Side-chain substitutions in a minibinder against a bacterial SAM-dependent methyltransferase

The surface that the binder covered on this bacterial SAM-dependent methyltransferase was built largely from loops, with helices and strands contributing the rest. It mixed aromatic side chains with acidic residues and exposed backbone groups available for hydrogen bonding. The binder, a three-helix protein of 86 residues, met it mainly through helix 3.

Target sequence: MNQRDKEYEEYKKEQEKEPNDYLEANKKMWNSLTEAHRDSNFYNVAQFKKDRNSLNAIEINEVGDVKGKSLLHLQCHFGMDTLSWANMGAKVTGMDMSDASIELAGELSREIETPANFVVSDVYSLRDNLQGEFDIVFTSYGAIGWLPDLNKWAEIVANYIKEGGFFYMVEFHPVIYMYEWGNNFALQYSYFNESSIVEEVEQSYTGDRHKQKQVSYSWNHSISEIINSLLSQGLQLEFFNEYEYSVYNCFPNLKEIEKGKFRFKPPYDKLPHTFSLKVRKPFSKKKISGRIDVD

Starting binder sequence: GARAEMASVREVFLDALDGGDGNSDDSEAGKQRRAFLREAFLRFMADVSASDDDSEEALRRFRRRLLVFVKMFLRLFFEAWKQSRS

This is the structural model for those sequences.
């Protein structure tokens, strides 16, 4: 067996890793980083308390009117987008696997007097922790890369959408994860779903904790995997959009091409940065002549 | 090798985080955001470069760890950016 065959077999073993091992590791990592982030960003929270909106024009325009609608925000982090939707008139629930993030979201909700329901849960076991269905299911930026199985994810998504409701997502485009940006944009990573493993890292933003080892796991997902997983649940694609820019200045070598819009500098300025999609759960057809039509 | 690739990644990321690419937010919030992310990146690089192993396996491990760090970095940067933009 040559070196490449050994590498492929190791890769396959990583893909079969038990879900609970990665969930616990990622939860610990996000809790640690969230606590450090909270301590270091007090001023930034004060700004959100004034502006009451963390949403970008893309999702505001594409989701549309949320007044009076129930909205579930998957992997809500600190709850800023969740509470922003509430400030726009939605009845909101946010969920995240990080206990620390949900605690922060609850504190923020109370401080700005904006009601919201926040639930600690991973995506795959959400039904054990949250009942009901929603007019809108929402997720955004930096979410699905932490999930190994998009078929299970799509099943959960579909389960929480009311008939006639929709799921909307806006995310970093998977093409950007193919390149090693700090090494002349060398093409190093698969566009398709493969496990990626962070070796043990020391994580601490509070000094003495920097010696504490933490492990985390992530995955790449192609556009076809994302769309087909949702379609397999009987959801109907209303649109899929791609954008030549990021709304976050979040990579090395970006240039601001318009206020709040960023793209890699030439010659790497030909990549999509962002995608969005909306899928709708169709209404069940009414019974006709003693039969029920289903799609 | 792994050491050369690590040196390249370190230089590019630090330059961006120190504002050398012209995209710096010079507000106090922007400075705090960059300092926080810079510290996270330096801790990551210190951890991955602790070994002097320059083998192909070390290179593959660095690349895998780098990808996950980048996704973590994006999520952290996203949250910091929202706070400064809100």
């Amino acid at each position: 067996m040559n070196q490449r065959d050994k590498e492929y077999e190791e890769y396959k073993k990583e893909q079969e890793k038990e879900p609970n091992d990665y969930l616990e590791a990622n939860k610990k990592m996000w809790n640690s980083l969230t606590e450090a982030h909270r301590d270091s960003n007090f001023y930034n929270v004060a700004q959100f308390k004034k502006d009451r909106n963390s949403l970008n024009a893309i999702e505001i325009n594409e989701v549309g009117d949320v007044k009076g609608k129930s909205l579930l925000h998957l992997q809500c982090h600190f709850g800023m987008d969740t509470l922003s939707w509430a400030n726009m008139g939605a009845k909101v629930t946010g969920m995240d696997m990080s206990d620390a993030s949900i605690e922060l979201a609850g504190e923020l909700s109370r401080e700005i007097e904006t009601p919201a329901n926040f639930v600690v849960s991973d995506v795959y076991s959400l039904r054990d922790n949250l009942q009901g269905e929603f007019d809108i299911v929402f997720t955004s930026y930096g979410a699905i890369g932490w999930l190994p199985d998009l078929n299970k994810w799509a099943e959960i998504v579909a389960n929480y959408i009311k008939e006639g409701g929709f799921f909307y997502m806006v995310e970093f485009h998977p093409v950007i994860y193919m390149y090693e940006w700090g090494n002349n944009f060398a093409l190093q990573y698969s566009y398709f779903n493969e496990s990626s493993i962070v070796e043990e890292v020391e994580q601490s933003y509070t000094g003495d904790r920097h010696k504490q080892k933490q492990v985390s796991y992530s995955w790449n997902h192609s556009i076809s995997e994302i769309i087909n997983s949702l379609l397999s649940q009987g959801l109907q694609l209303e649109f899929f959009n791609e954008y030549e820019y990021s709304v976050y200045n979040c990579f090395p070598n970006l240039k601001e091409i318009e206020k709040g819009k960023f793209r890699f500098k030439p010659p790497y300025d030909k990549l999509p940065h962002t995608f969005s999609l909306k899928v709708r759960k169709p209404f069940s057809k009414k019974k006709i002549s003693g039969r029920i039509d289903v799609d | 090798g792994a050491r050369a690739e690590m040196a390249s990644v370190r230089e590019v990321f630090l330059d961006a985080l120190d504002g050398g690419d012209g995209n710096s937010d010079d507000s106090e919030a922007g400075k705090q955001r960059r300092a926080f992310l810079r510290e996270a990146f330096l801790r990551f690089m210190a951890d991955v470069s602790a070994s002097d192993d320059d083998s192909e396996e070390a290179l593959r491990r660095f690349r895998r760890r780098l990808l996950v760090f980048v996704k973590m970095f994006l999520r952290l940067f996203f949250e910091a950016w929202k706070q400064s933009r809100s």

All structures and effects came from comparing computed models of the complex, and none was measured. Each design carried one substitution and was judged against the reference, meaning the best design so far, initially the starting binder.

1. K71Y, in helix 3, was predicted to destabilize the complex. Binder Lys71 had lain against target Trp146 and Tyr177 while hydrogen bonding to Ser218, Asn220 and the backbone of Trp219. The tyrosine design could not be placed reliably, so its contacts were unknown. A rigid ring probably could not replace a flexible chain whose amine reached several partners.

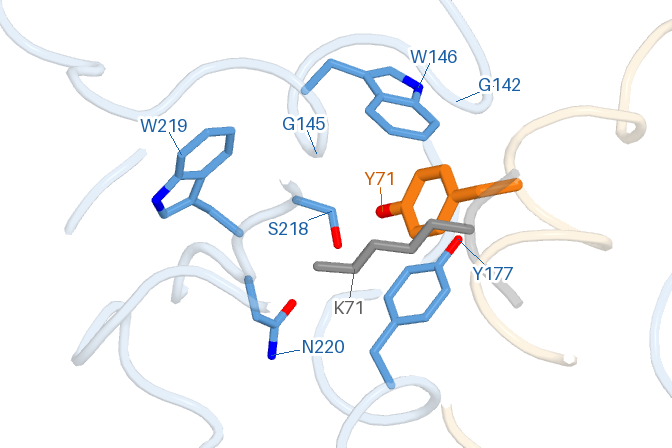
K71Y near target Trp146, Tyr177, Ser218 and Asn220, with the old side chain in gray, the new one in orange and target residues in blue. The close-ups each come from a single predicted structure, whose polar contacts are dashed; some don't hold up in repeat predictions, and the text doesn't count them.

2. With F36W in helix 2, the design was expected to be a weaker binder. Binder Phe36 had rested on target Ala36 and His37, and the substitution left no dependable model of the complex. The larger indole may have fitted poorly against this target helix.

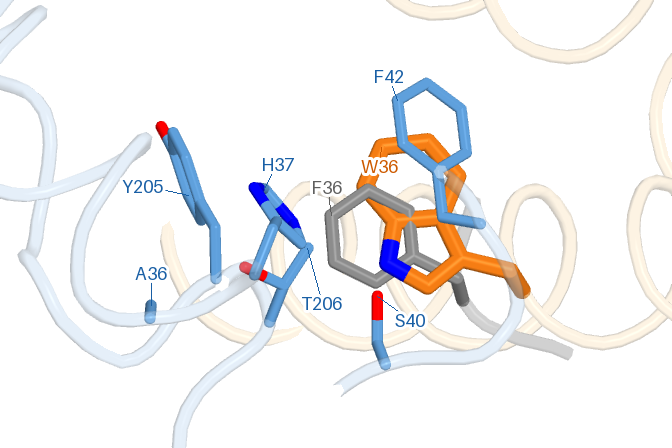
F36W beside target Ala36, His37 and Phe42.

3. S86E, at the binder's C-terminus, left predicted stability about the same, and the reference stood. Serine had grazed target Gln47 and Asp51, and glutamate only brushed Gln47. A charge so loosely engaged plausibly had little to contribute.

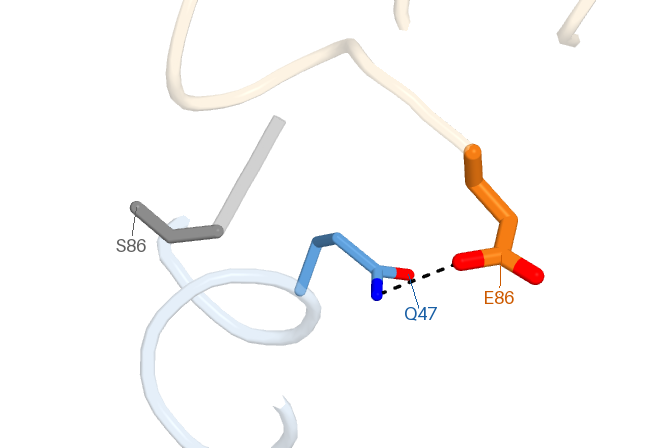
S86E near target Gln47, with the old binder laid onto the new pose.

4. F62L, in helix 3, gave what was expected to be a weaker binder. Binder Phe62 had no consistent contact with the target, and the leucine design had no trustworthy placement, so contacts did not explain the result. One possibility is that the ring supported the binder's own fold.

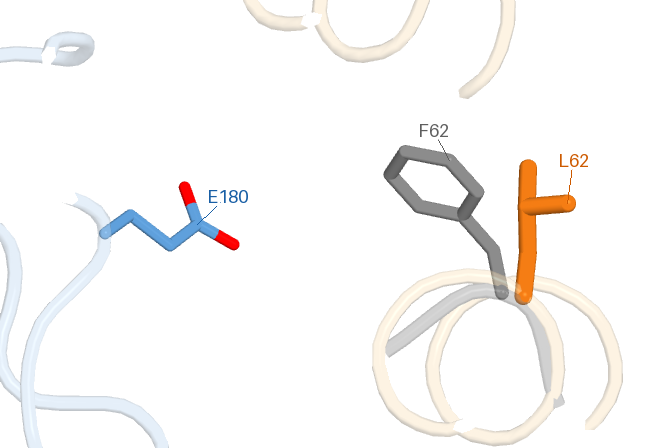
F62L shown with target Glu180.

5. A16Y, in helix 1, was predicted to stabilize the complex greatly, and this design became the reference. Binder Ala16 had reached only target Pro252. Tyrosine extended along the target loop of Asn249, Cys250, Phe251 and Pro252 and hydrogen bonded to the Asn249 backbone. It probably suited this loop because it offered both a broad packing surface and a polar group.

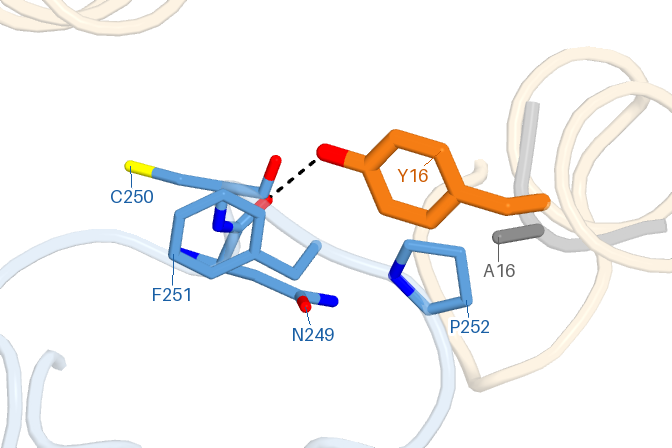
A16Y beside target Asn249, Cys250, Phe251 and Pro252.

6. R63L, in helix 3, was predicted to destabilize the complex severely. Leucine preserved the packing of binder Arg63 against target Gln188 and Tyr189, along with its backbone hydrogen bond to Tyr189, but lost the side-chain bond to Gln188. Hydrogen bonds from binder Glu5, Ser8 and Asp47 to the target also disappeared. Packing alone was apparently insufficient where arginine had supported a wider polar network.

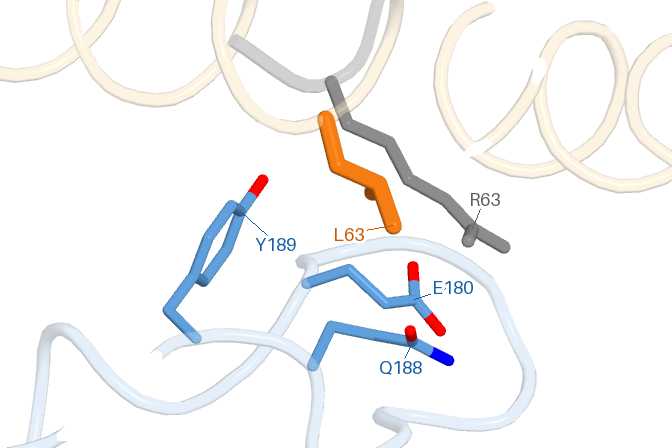
R63L near target Glu180, Gln188 and Tyr189.

7. The design with F77N in helix 3 was expected to be a stronger binder and took over as the reference. Binder Phe77 had leaned on target Asn249 and Cys250. Asparagine stayed against Cys250 and hydrogen bonded to its backbone. Elsewhere, binder Arg43 gained a bond to target Gln203, while binder Asp47 lost its bond to target Glu202. The exposed loop backbone seemed better served by a small amide than by a nonpolar ring.

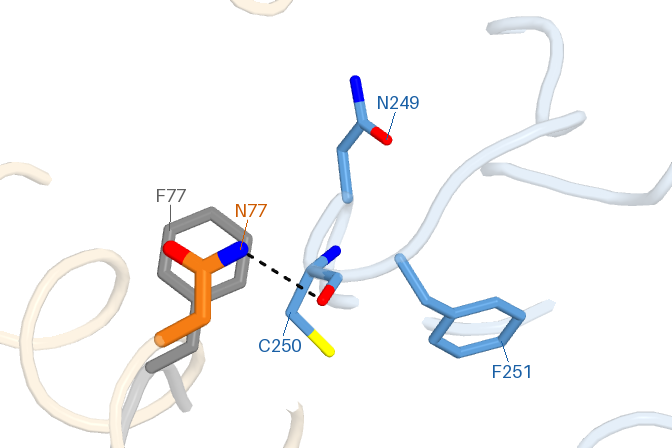
F77N beside target Asn249, Cys250 and Phe251.

8. S86Y made no appreciable difference to predicted binding and was not kept. Unlike the loosely engaged serine, tyrosine lay against target Phe48, Arg52, Ser54 and Met80, although binder Gln83 lost contact with target Asn44. As with glutamate here, the substitution may have mattered little because chain ends tend to be mobile.

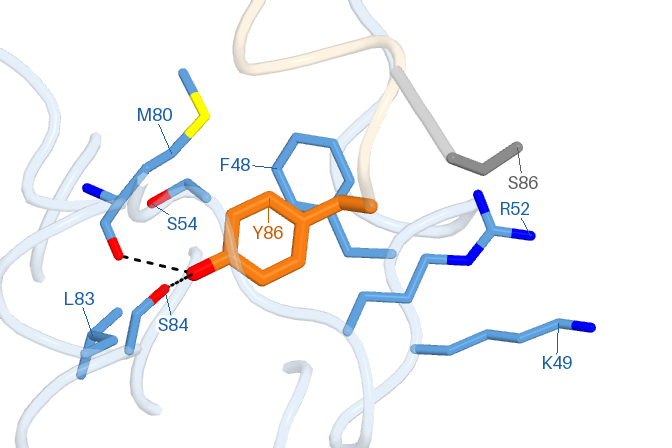
S86Y near target Phe48, Arg52, Ser54 and Met80, with the old binder laid onto the new pose.

9. A much weaker binder was expected from Y16V, so binder Tyr16 stayed. Valine merely skimmed target Pro252, giving up the packing against Cys250 and Phe251 and the hydrogen bond to the Asn249 backbone. Some contacts elsewhere also went, including the salt bridge from binder Asp21 to target Lys265. Taken with the original alanine, this suggested that small nonpolar side chains could not span the loop.

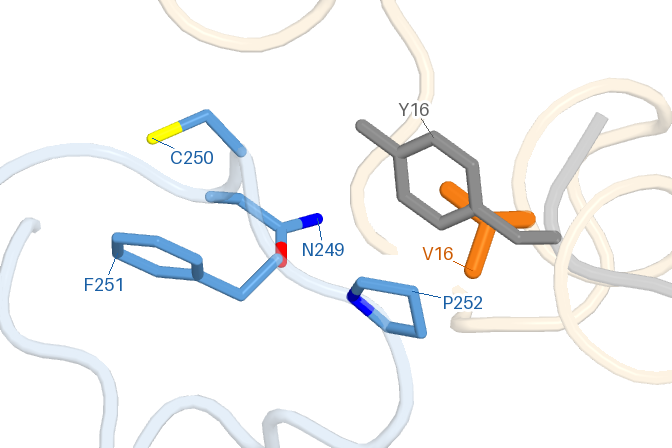
Y16V alongside target Asn249, Cys250, Phe251 and Pro252.

10. V9I, in helix 1, was predicted to be roughly neutral and was set aside. Binder Val9 had lightly touched target Trp181 and Gly182, whereas the longer isoleucine settled against Trp181. Binder Ala40 and Arg43 lost contacts with the target, which may have offset this modest addition.

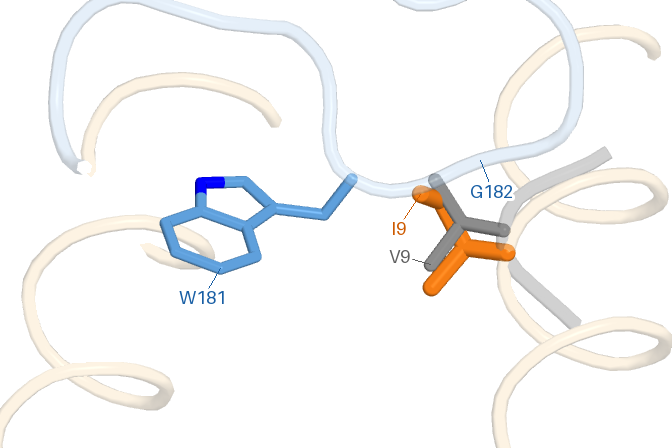
V9I near target Trp181 and Gly182.

11. After E79Y in helix 3, the design was expected to bind about as well as the reference, which was retained. Binder Glu79 had contacted target His77, and tyrosine reached both His77 and Phe78. Neither the negative charge nor the added ring appeared decisive at this position.

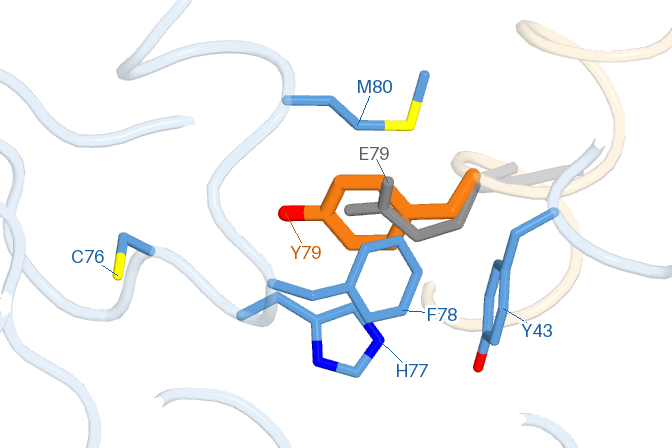
E79Y beside target His77 and Phe78.

12. A80L, in helix 3, was predicted to stabilize the complex and was carried into the new reference. Binder Ala80 had scarcely reached target Phe42, while leucine nestled against both His37 and Phe42. Its branched hydrophobic chain probably filled spare room beside these rings. Contacts also shifted elsewhere, with binder Asp21 and Asn23 engaging target Asn249 and binder Phe36 and Ala40 losing some packing.

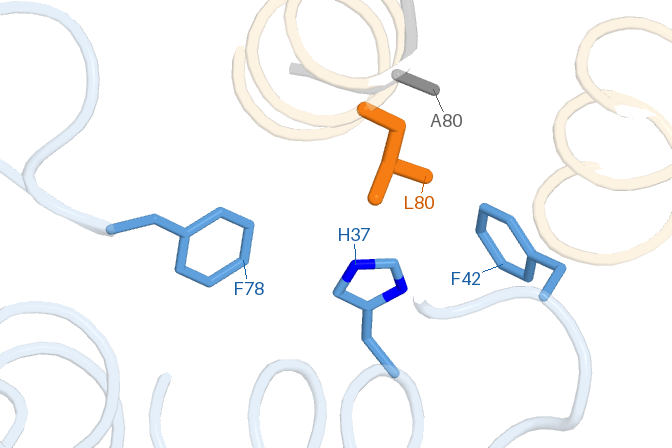
A80L near target His37, Phe42 and Phe78.

13. Predicted stability held about level with R75S in helix 3, and the reference did not change. Binder Arg75 had packed against target Trp30 and Gly142 and hydrogen bonded to the target backbone at Gln75, Ser140 and Tyr141. Serine kept the Trp30 contact and bonded to the Gly142 backbone instead. Burying a charge is costly, so arginine's extensive bonding may have brought little net benefit.

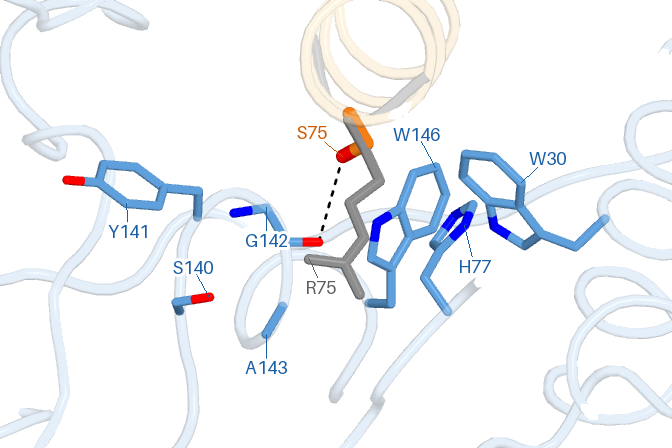
R75S among target Trp30, Ser140, Tyr141 and Gly142.

14. M72V, also in helix 3, was expected to give neither a stronger nor a weaker binder and was not adopted. Binder Met72 had sat among target Met29, Trp30, Leu33, Trp146 and Tyr205. Valine no longer reached Trp30 or Leu33 but retained the rest, which was apparently enough for this hydrophobic patch.

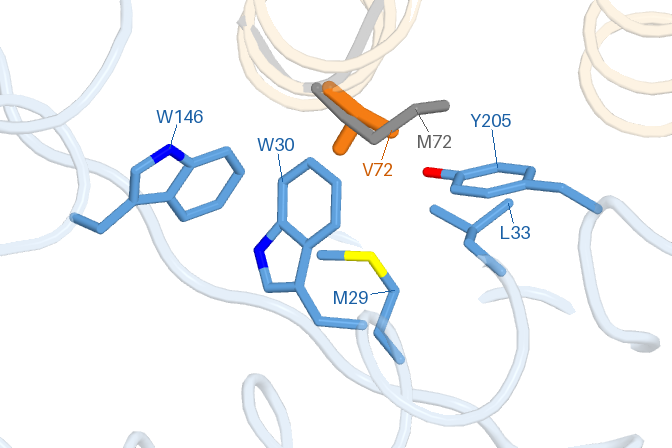
M72V among target Met29, Trp30, Leu33, Trp146 and Tyr205.

15. L67R, in helix 3, had little effect on predicted stability, so leucine remained. Binder Leu67 had touched target Tyr177, Tyr189 and Ile197, of which arginine kept only Tyr189. Its aliphatic stem may have partly stood in for leucine, and a salt bridge gained between binder Asp21 and target Lys265 may have compensated.

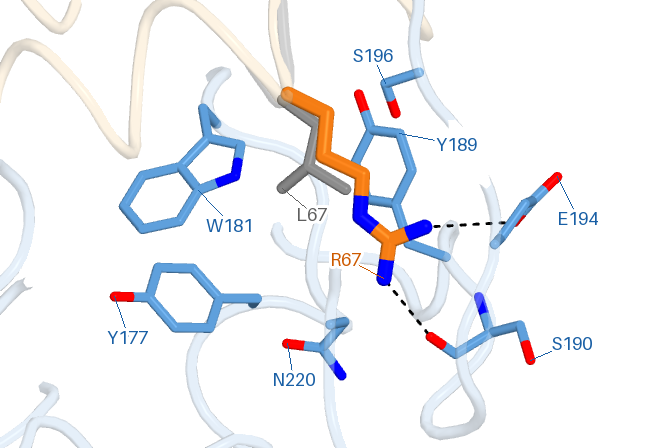
L67R near target Tyr177, Trp181 and Tyr189.

16. The design with D47L in helix 2 was expected to bind much like the reference and did not replace it. Binder Asp47 had lain against target Val201 and Glu202, bonding to the Glu202 backbone while sitting close to that residue's negative charge. Leucine made only glancing contact with target Gln203 and Tyr205. Relief from repulsion may have balanced the lost interactions.

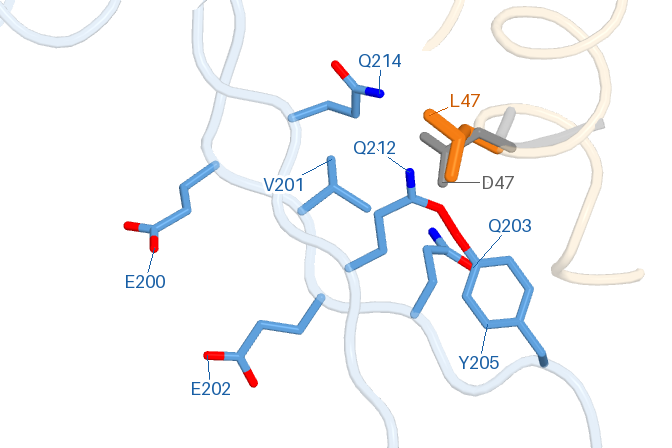
D47L near target Val201, Glu202, Gln203 and Tyr205.

The best design overall was design 12, which combined A16Y, F77N and A80L and was expected to be a far stronger binder than the starting sequence.

Final binder sequence: GARAEMASVREVFLDYLDGGDGNSDDSEAGKQRRAFLREAFLRFMADVSASDDDSEEALRRFRRRLLVFVKMFLRLNFELWKQSRS

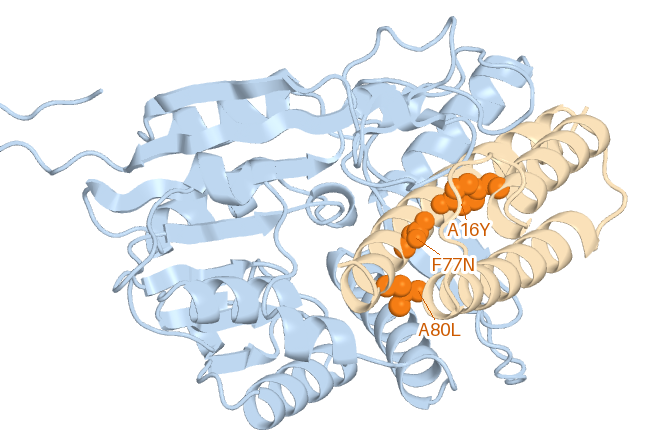
The whole final complex, with the target in pale blue, the binder in pale orange and the side chains from A16Y, F77N and A80L as orange spheres.

The predictions favored a binder that met the target loop from Asn249 to Pro252 with both packing and hydrogen bonds to its backbone, using tyrosine at binder position 16 and asparagine at 77. They also favored leucine over alanine at binder position 80, against target His37 and Phe42. Long, basic hydrogen-bond donors were preferred at binder positions 63 and 71, with arginine facing target Gln188 and lysine facing target Ser218 and Asn220. Phenylalanine was preferred at binder positions 36 and 62, although the latter had no steady role at the interface.

The substitutions to avoid, according to these models, were above all a small side chain at binder position 16 or leucine at 63, followed by tyrosine at 71, tryptophan at 36 and leucine at 62. Binder positions 9, 47, 67, 72, 75, 79 and 86 tolerated the individual substitutions tried, so gaining or losing contacts there was by itself a poor guide to predicted binding.